# Mutating a minibinder against an Actinomycetota thioredoxin family protein

The target is a thioredoxin family protein from Actinomycetota: MDVELLYFDQCPHWRLADERLREALTAVGRADQSISYVQVDTAEDAAGSGFAGSPTILVNGRDPFRAPGPTPGGLSCRLFSTPNGLAGSPTVEQLSSVLR

The starting minibinder is: SRRLRRAIRRLVREIRRELRRFLRENADGSVSEKTKERVKFLVLVVIQYIQNEEFEDAVSLIDLIKRALEGEPAVVKNFSRIKRAVRRFIAAQ

Computed backbone of the complex, before any changes:
């Protein structure tokens, strides 16, 4: 399994998403799964990488989450639709569901 | 262009003024601190769309926010003001 976290440093929710991603991996019995971190600094970086705003989480090269609105074409924070409304990170439960 | 970049900077300042107005108008606890933090984040995302020159998508995002938070009248009011500012900006281009 390949797990990547693409981030734009000015969107601080990627740190919360990292914390939740690690918690979710532990919860599904993958505590030793490594995460590849990719900092996205330019629109050119974003265009080549599958970046859909920060954070973007790719599982085996695919983004398992659908944006609730328009997909950003450049460097921006990402929105997630969660059971508690719009947020800057998926929940641990949402991440666990896509990591099993 | 330099002219567009200056106009974007003016719009971003206007949006930030609307956020400050929202925070002042709701300092009395009528809006939870959790909701205020959510609004700050959502305004940041709108600004990022504008800085990326994705103006119509910024409007669509504002509409999504207003629907998602329709139970918070003060939040809807704030984003309605922001939407009007973005619409004026688009019309002036």
């Amino acid at each position: 399994m390949d797990v990547e976290l693409l981030y734009f440093d000015q969107c601080p929710h990627w740190r919360l998403a990292d914390e939740r991603l690690r918690e979710a991996l532990t919860a599904v019995g993958r505590a030793d799964q490594s995460i590849s971190y990719v900092q996205v600094d330019t629109a050119e970086d974003a265009a080549g990488s599958g970046f859909a705003g920060s954070p973007t989480i790719l599982v085996n090269g695919r983004d398992p989450f659908r944006a609730p609105g328009p997909t950003p074409g450049g460097l921006s924070c990402r929105l997630f639709s969660t059971p508690n409304g719009l947020a800057g990170s998926p929940t641990v439960e949402q991440l666990s569901s896509v990591l099993r | 262009s330099r002219r567009l970049r200056r106009a974007i900077r003016r719009l971003v300042r206007e949006i930030r003024r609307e956020l400050r107005r929202f925070l002042r108008e709701n300092a009395d606890g009528s809006v939870s601190e959790k909701t205020k933090e959510r609004v700050k984040f959502l305004v940041l995302v709108v600004i990022q769309y504008i800085q990326n020159e994705e103006f119509e998508d910024a409007v669509s995002l504002i509409d999504l926010i207003k629907r998602a938070l329709e139970g918070e009248p003060a939040v809807v009011k704030n984003f309605s003001r922001i939407k009007r500012a973005v619409r004026r900006f688009i019309a002036a281009q």

All structures and binding outcomes here come from computational prediction, and none has been measured in an experiment.

## Helices 2 and 3 against the target's loops

What happens when the starting binder, the first parent sequence, takes the mutations F41L and Q48Y in helix 2?

The design comes out far behind in the prediction and has no reliable placement on the target. In the parent sequence, F41 nestles among target H13, C77, L79 and G88, while Q48 lies against target S76 and C77 and hydrogen-bonds to the C77 backbone. Leucine may underfill the first site and tyrosine may crowd the second, but their effects cannot be separated.

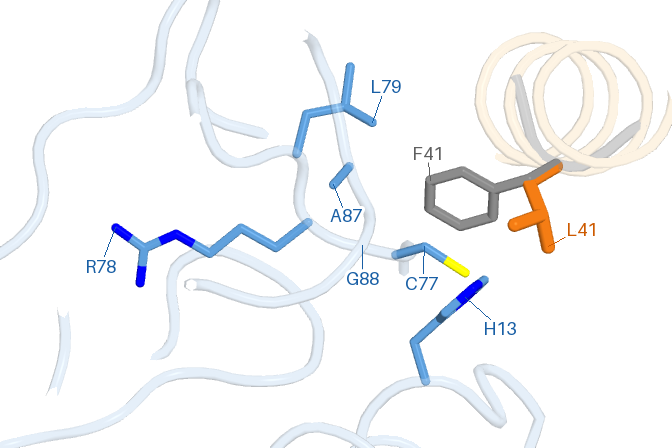
F41L laid onto the earlier design's pose, with the old side chain gray, the new one orange, and target H13, C77, R78, L79, A87 and G88 blue. Throughout, dashed lines are the polar contacts of just the one model drawn; the text counts only contacts that most of the models share.

How does the binder fare with R38Q in helix 2 and E54D in the following loop?

Predicted binding is essentially unchanged, and the parent sequence stays. R38 hydrogen-bonds to the backbone of target N84, whereas glutamine bonds to that of L86. The shorter D54 keeps the hydrogen bond to the target G73 backbone but loses the packing there, and binder L64 leaves target P68. These particular contacts appear adjustable.

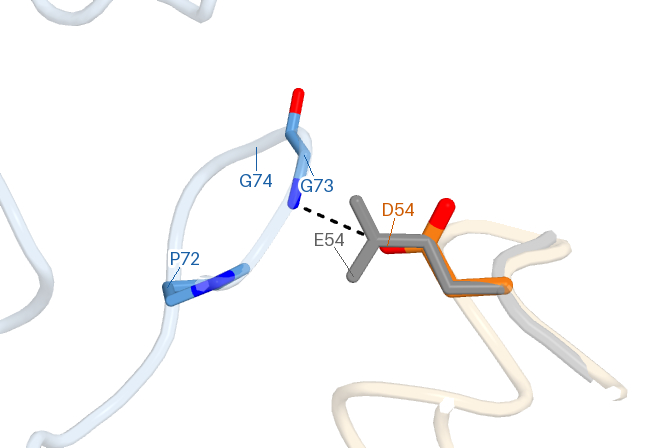
E54D beside target P72, G73 and G74.

What does I65N do in the binder's helix 3?

It is predicted to destabilize the complex severely, leaving no dependable binding arrangement. I65 only grazes target L86, so its contacts do not explain so large an effect. One possibility is that isoleucine supports the binder's own helix packing, which a polar asparagine would do poorly.

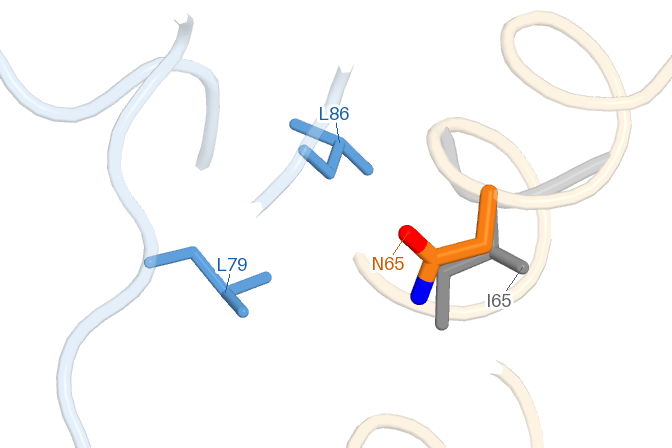
I65N laid onto the earlier design's pose, near target L79 and L86.

How do F41V and Y49H work together in helix 2?

The design scores far below the parent sequence, and its position on the target is uncertain. Valine has much less surface than phenylalanine to offer target H13, C77, L79 and G88. Y49 rests against target P70 and P72 and hydrogen-bonds to the P70 backbone, a distance the shorter histidine may not span. Either mutation could be responsible.

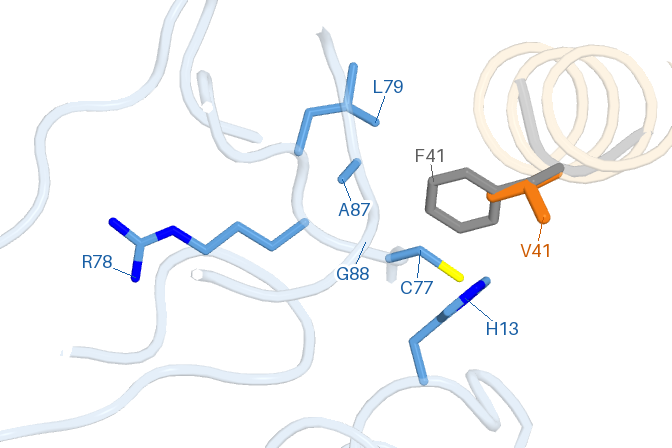
F41V overlaid on the earlier design's pose, among target H13, C77, R78, L79, A87 and G88.

What if neighboring binder positions change together, as Q48Y and Y49S?

This design underperforms badly in silico, with no trustworthy complex to inspect. It replaces both the amide that bonds to the target C77 backbone and the ring that covers target P70 and P72. Adjacent helix positions point in different directions, so a tyrosine at 48 is unlikely to stand in for one at 49.

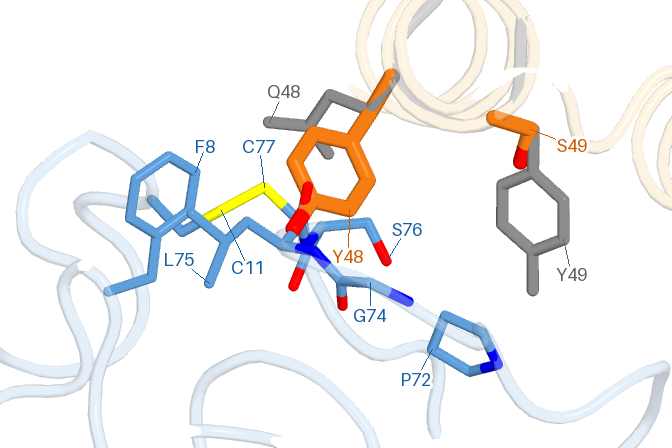
Q48Y and Y49S overlaid on the earlier design's pose, with target F8, C11, P72 and G74 through C77.

Where do Q48S in helix 2 and L64N in helix 3 leave the binder?

Predicted binding is sharply reduced, and no convincing placement emerges. Serine is probably too short to reach the target C77 backbone as Q48 does, while asparagine puts a polar group where L64 meets the nonpolar target residues P68 and L86. The share of each is unknown.

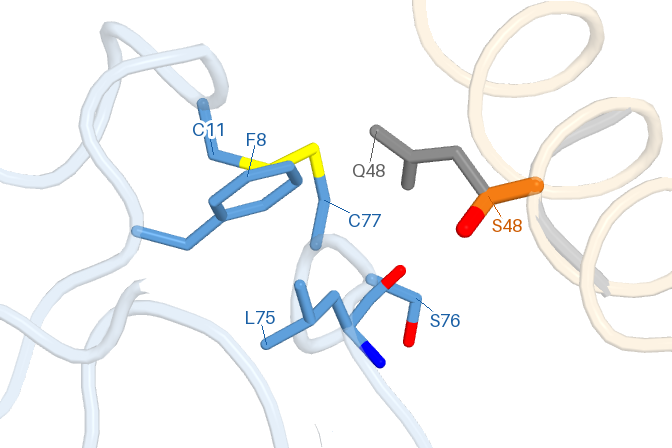
Q48S laid onto the earlier design's pose, near target F8, C11, L75, S76 and C77.

## The target's P70 to C77 stretch and the surface around L86

What follows from Y49R in helix 2 together with D57L in helix 3?

The design comes out ahead in the prediction and becomes the parent sequence. R49 gives up tyrosine's contacts with target P70, stays against P72 and adds a hydrogen bond to S76. L57 touches target P70, as aspartate does before it, and binder L61 now meets target L79. Arginine plausibly suits this loop because its long stem can lie along a proline while its tip donates hydrogen bonds, though the gain belongs to the pair.

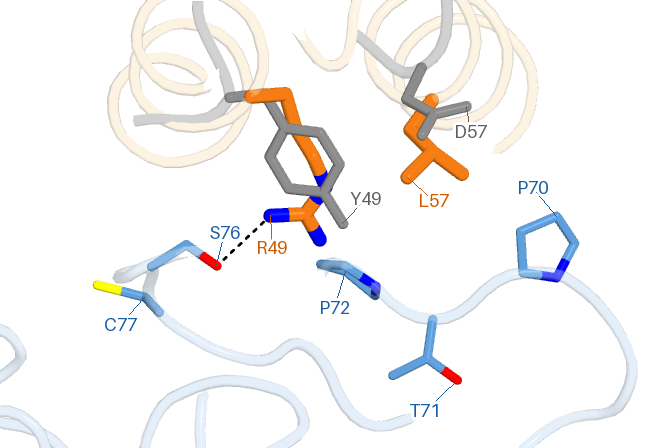
Y49R and D57L with target P70, T71, P72, S76 and C77.

How does this parent sequence respond to R38E and R49L in helix 2?

The design falls far behind in the prediction and cannot be placed with any certainty. Leucine cannot make the hydrogen bond from R49 to target S76, and glutamate reverses the charge at a position that skims target N84, G85 and L86. The lost bond, the altered charge or both could matter.

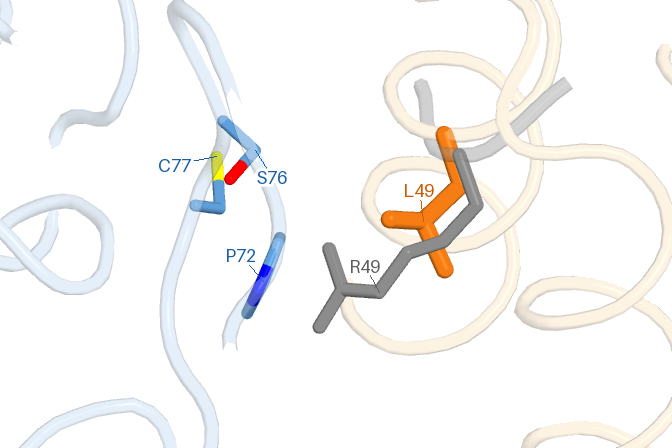
R49L near target P72, S76 and C77.

What about R49H in helix 2 with I65F in helix 3?

The pair scores below the parent sequence. H49 remains against target P72 but lacks the hydrogen bond to S76. F65 presses on target L79 and L86, where isoleucine merely brushes L86, and binder L57 gains target P72. Meanwhile, binder E54, L61 and A68 lose their packing with target P72, L79 and L86, respectively. The larger ring may win its contacts at its neighbors' expense.

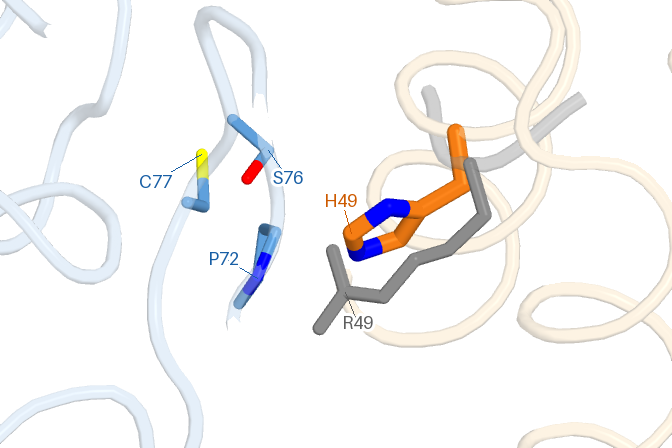
R49H beside target P72, S76 and C77.

What is the effect of F41Q and N52T, both in helix 2?

They are predicted to destabilize the complex greatly, and the binding arrangement is unresolved. Glutamine puts a polar amide in place of the ring lying against target H13, C77, L79 and G88. N52 sits on target G74 and hydrogen-bonds to the L75 backbone, a geometry that the shorter, branched threonine may be unable to copy.

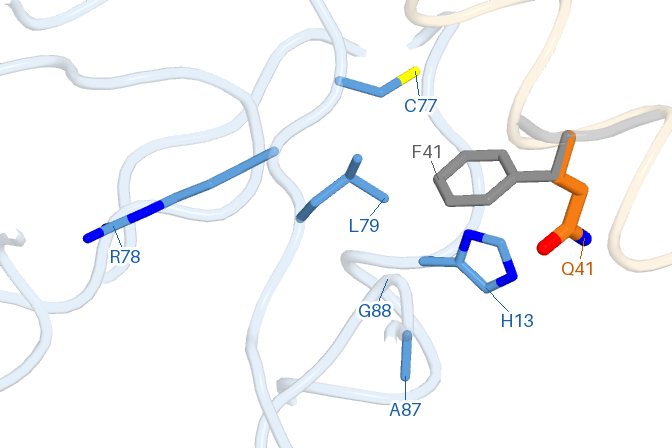
F41Q laid onto the earlier design's pose, among target H13, C77, R78, L79, A87 and G88.

How does A68W in helix 3 compare?

It scores about level with the parent sequence and is not carried forward. Alanine touches target L86, and tryptophan extends across G85 as well. There seems to be room here for a large side chain, but the extra contact brings no predicted benefit.

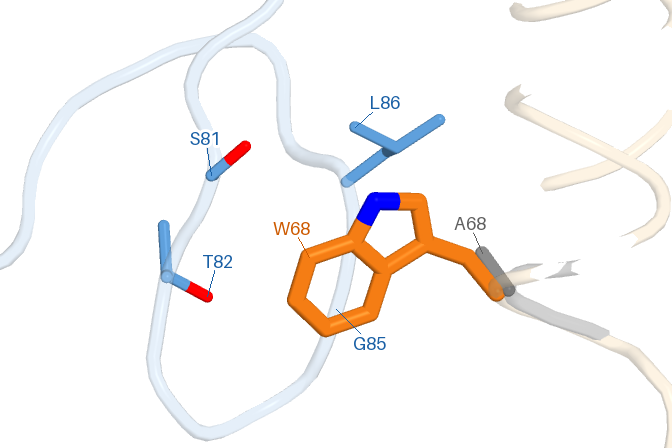
A68W with target S81, T82, G85 and L86.

What happens with the hydrophobic pair Q48L and R49F in helix 2?

Predicted binding is about the same, so the parent sequence stays. The hydrogen bonds from these positions to target C77 and S76 disappear, but L48 stays against both residues and reaches F8, while F49 covers target P70 and P72. Binder L44 gains target C77, binder V45 and L61 leave target L79, and binder E54 loses its bond to the target G74 backbone. New nonpolar packing may roughly repay these losses.

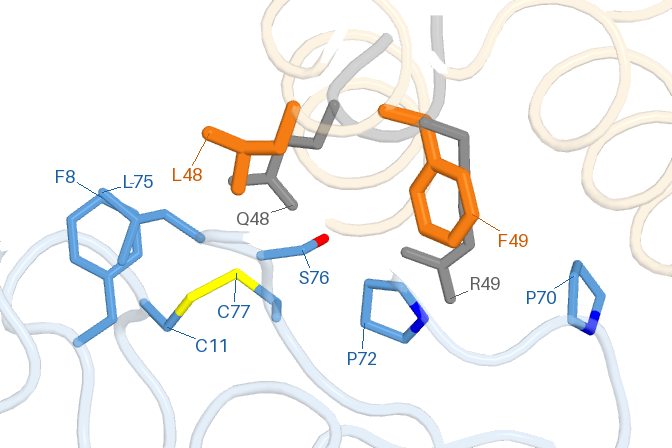
Q48L and R49F with target F8, C11, P70, P72, L75, S76 and C77.

How do V45L and N52W in helix 2 turn out?

The design underperforms by a wide margin in silico and yields no reliable complex. V45 already reaches target L79, so leucine may crowd it. Tryptophan is far bulkier than N52 and may not fit where that residue approaches target G74 and bonds to the L75 backbone. Neither explanation is tested alone.

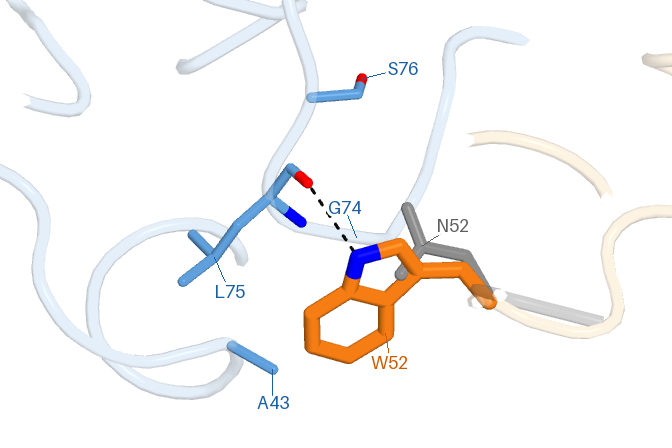
N52W with target A43, G74, L75 and S76.

## The binder's side chains near target N84 to G88

What do R38M in helix 2 and I65L in helix 3 do?

Predicted binding is reduced. M38 makes no lasting contact with the target, whereas arginine lightly touches N84, G85 and L86. L65 grazes target L86 much as isoleucine does, but binder L61 loses target L79, and binder L64 and A68 lose L86. That pattern suggests a shift in how helix 3 sits, without showing which mutation causes it.

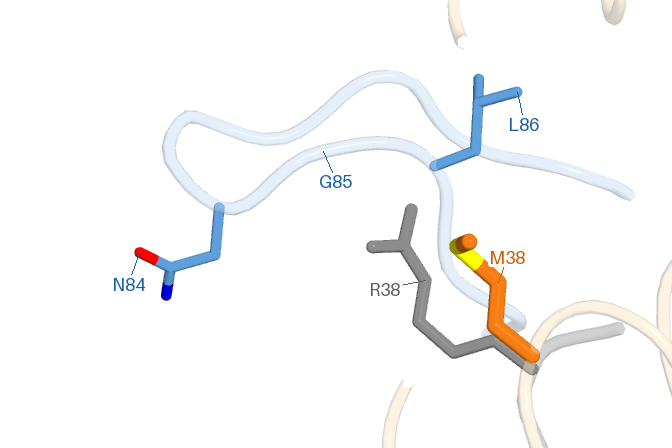
R38M near target N84, G85 and L86.

And what of F41I in helix 2 combined with I65Y in helix 3?

The design comes out behind in the prediction, and the binder docks differently. I41 meets target F8 and Q10 instead of the site formed by H13, C77, L79 and G88. Position 65 leaves target L86, with its tyrosine lying against P12 and H13 and hydrogen-bonding to H13. Since the whole binder has moved, these contacts say little about how either residue would fit the original site.

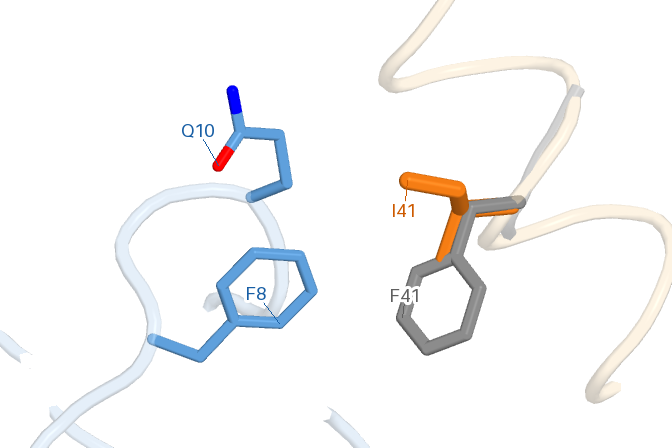
F41I with the old binder laid onto the new pose, beside target F8 and Q10.

How does R38L in helix 2 fare on its own?

It scores far above the parent sequence and takes its place, joining Y49R and D57L. The contacts do not explain the gain: arginine skims target N84, G85 and L86, leucine skims only L86, and binder L61 loses target L79. Leucine may suit the local helix packing or this partly nonpolar edge. Glutamine and methionine also remove the charge without a gain, although each comes with a second mutation that clouds the comparison.

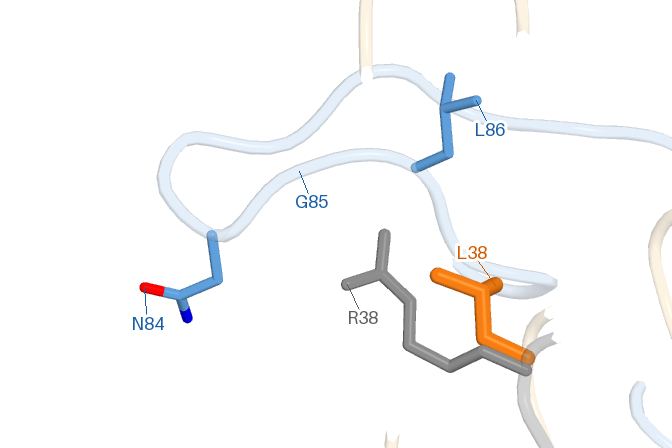
R38L near target N84, G85 and L86.

## Around target prolines P68, P70 and P72

What results from R49H in helix 2 and E70K in a binder loop?

The design lands far behind the new parent sequence in the prediction. Histidine again keeps the contact with target P72 and loses the hydrogen bond to S76. Binder position 70 has no persistent target contact as either glutamate or lysine. This points toward R49H, though the charge reversal could act through the binder's fold or longer-range electrostatics.

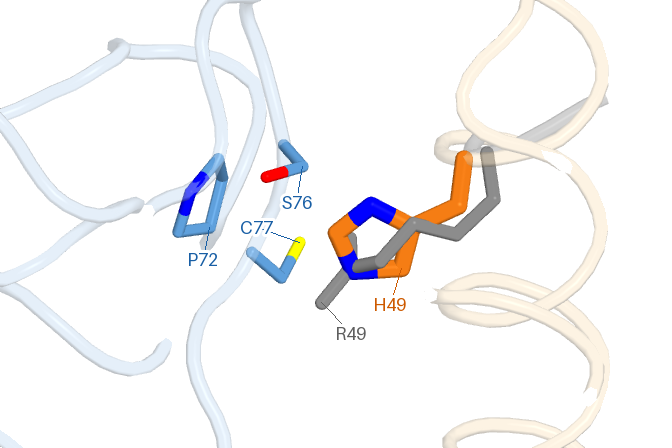
R49H with target P72, S76 and C77.

How does helix 3 respond to the acidic pair L57D and S60E?

The design outperforms the parent sequence in silico, and both mutations are carried forward. D57, the starting residue, keeps target P70 but lacks leucine's contact with P72. E60 also reaches target P70, whereas serine has no stable contact. Binder Q48 gains a hydrogen bond to target S76, binder R49 gains one to the target P70 backbone, and binder L64 returns to target P68, although binder E54 loses its bond to the target G74 backbone. The acidic side chains may help orient R49, but neither can be credited separately.

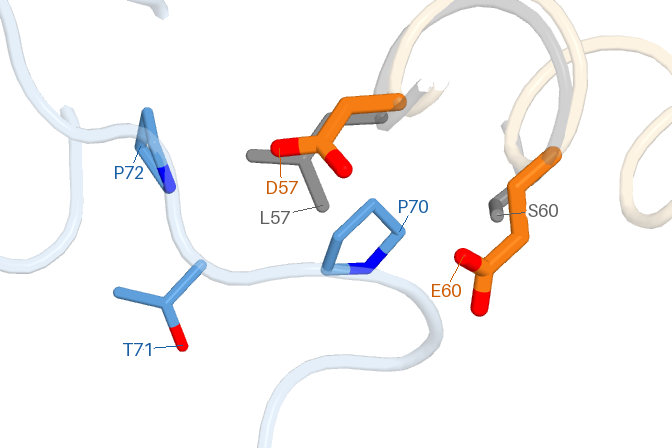
L57D and S60E beside target P70, T71 and P72.

What comes of N52E in helix 2 and L64Y in helix 3?

Predicted binding is greatly reduced. E52 only brushes target G74 and L75, without asparagine's backbone hydrogen bond. Y64 keeps target L86 but trades P68 for P70. Binder R49 loses its bond to the target P70 backbone, binder D57 loses its packing on that proline, and binder E54 shifts its packing from target P72 to G73. Either larger side chain could be disturbing the fit along this loop.

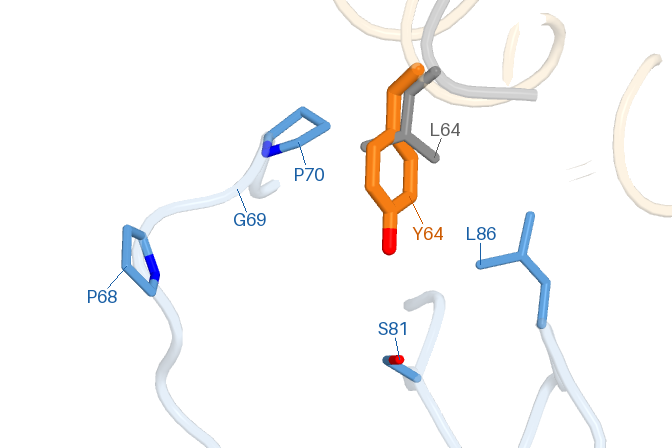
L64Y with target P68, G69, P70, S81 and L86.

## The interface as a whole

The best design differs from the start by R38L, Y49R and S60E. It comes out far ahead of the start in the prediction, with a confidently modelled interface.

Its sequence is: SRRLRRAIRRLVREIRRELRRFLRENADGSVSEKTKELVKFLVLVVIQRIQNEEFEDAVELIDLIKRALEGEPAVVKNFSRIKRAVRRFIAAQ

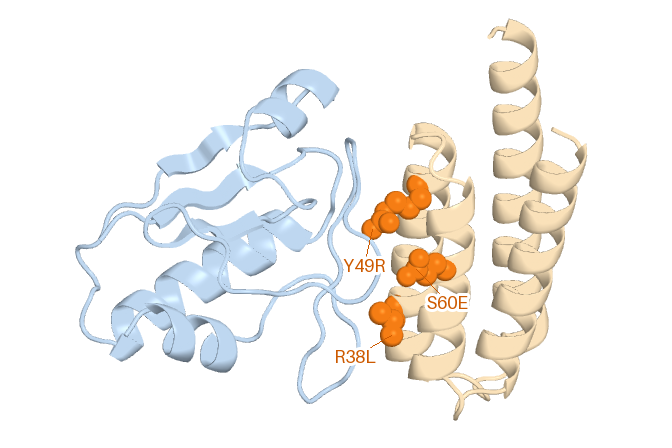
The whole final complex, with the target pale blue, the binder pale orange and the side chains that differ from the start as orange spheres.

The predictions favor a binder that combines hydrophobic packing with hydrogen bonds to the target's exposed loop backbone. On the nonpolar side, binder F41 sets an aromatic ring among target P12, H13, C77, L79 and G88, and binder L42 adds to the cover on L79. Binder L64 spans target P68 and L86, with A68 alongside at a position that also accepts tryptophan. Leucine is favored at binder position 38 and isoleucine at 65, although neither makes much contact.

Along target P70 to C77, the predictions favor polar side chains of the appropriate reach. Binder Q48 bonds to target S76 and the C77 backbone, R49 to S76 and the P70 backbone, N52 to the L75 backbone and E54 to the G73 backbone. The binder's acidic D57 and E60 both lie against target P70. Leucine at 48 with phenylalanine at 49 is a roughly equal alternative in the one background tested.

The predictions argue most directly against asparagine at binder position 65. They also disfavor designs with a nonaromatic residue at 41, tyrosine or serine at 48, histidine, serine or leucine at 49, or any tested replacement of N52, L64 or I65, though these further cautions rest on paired mutations.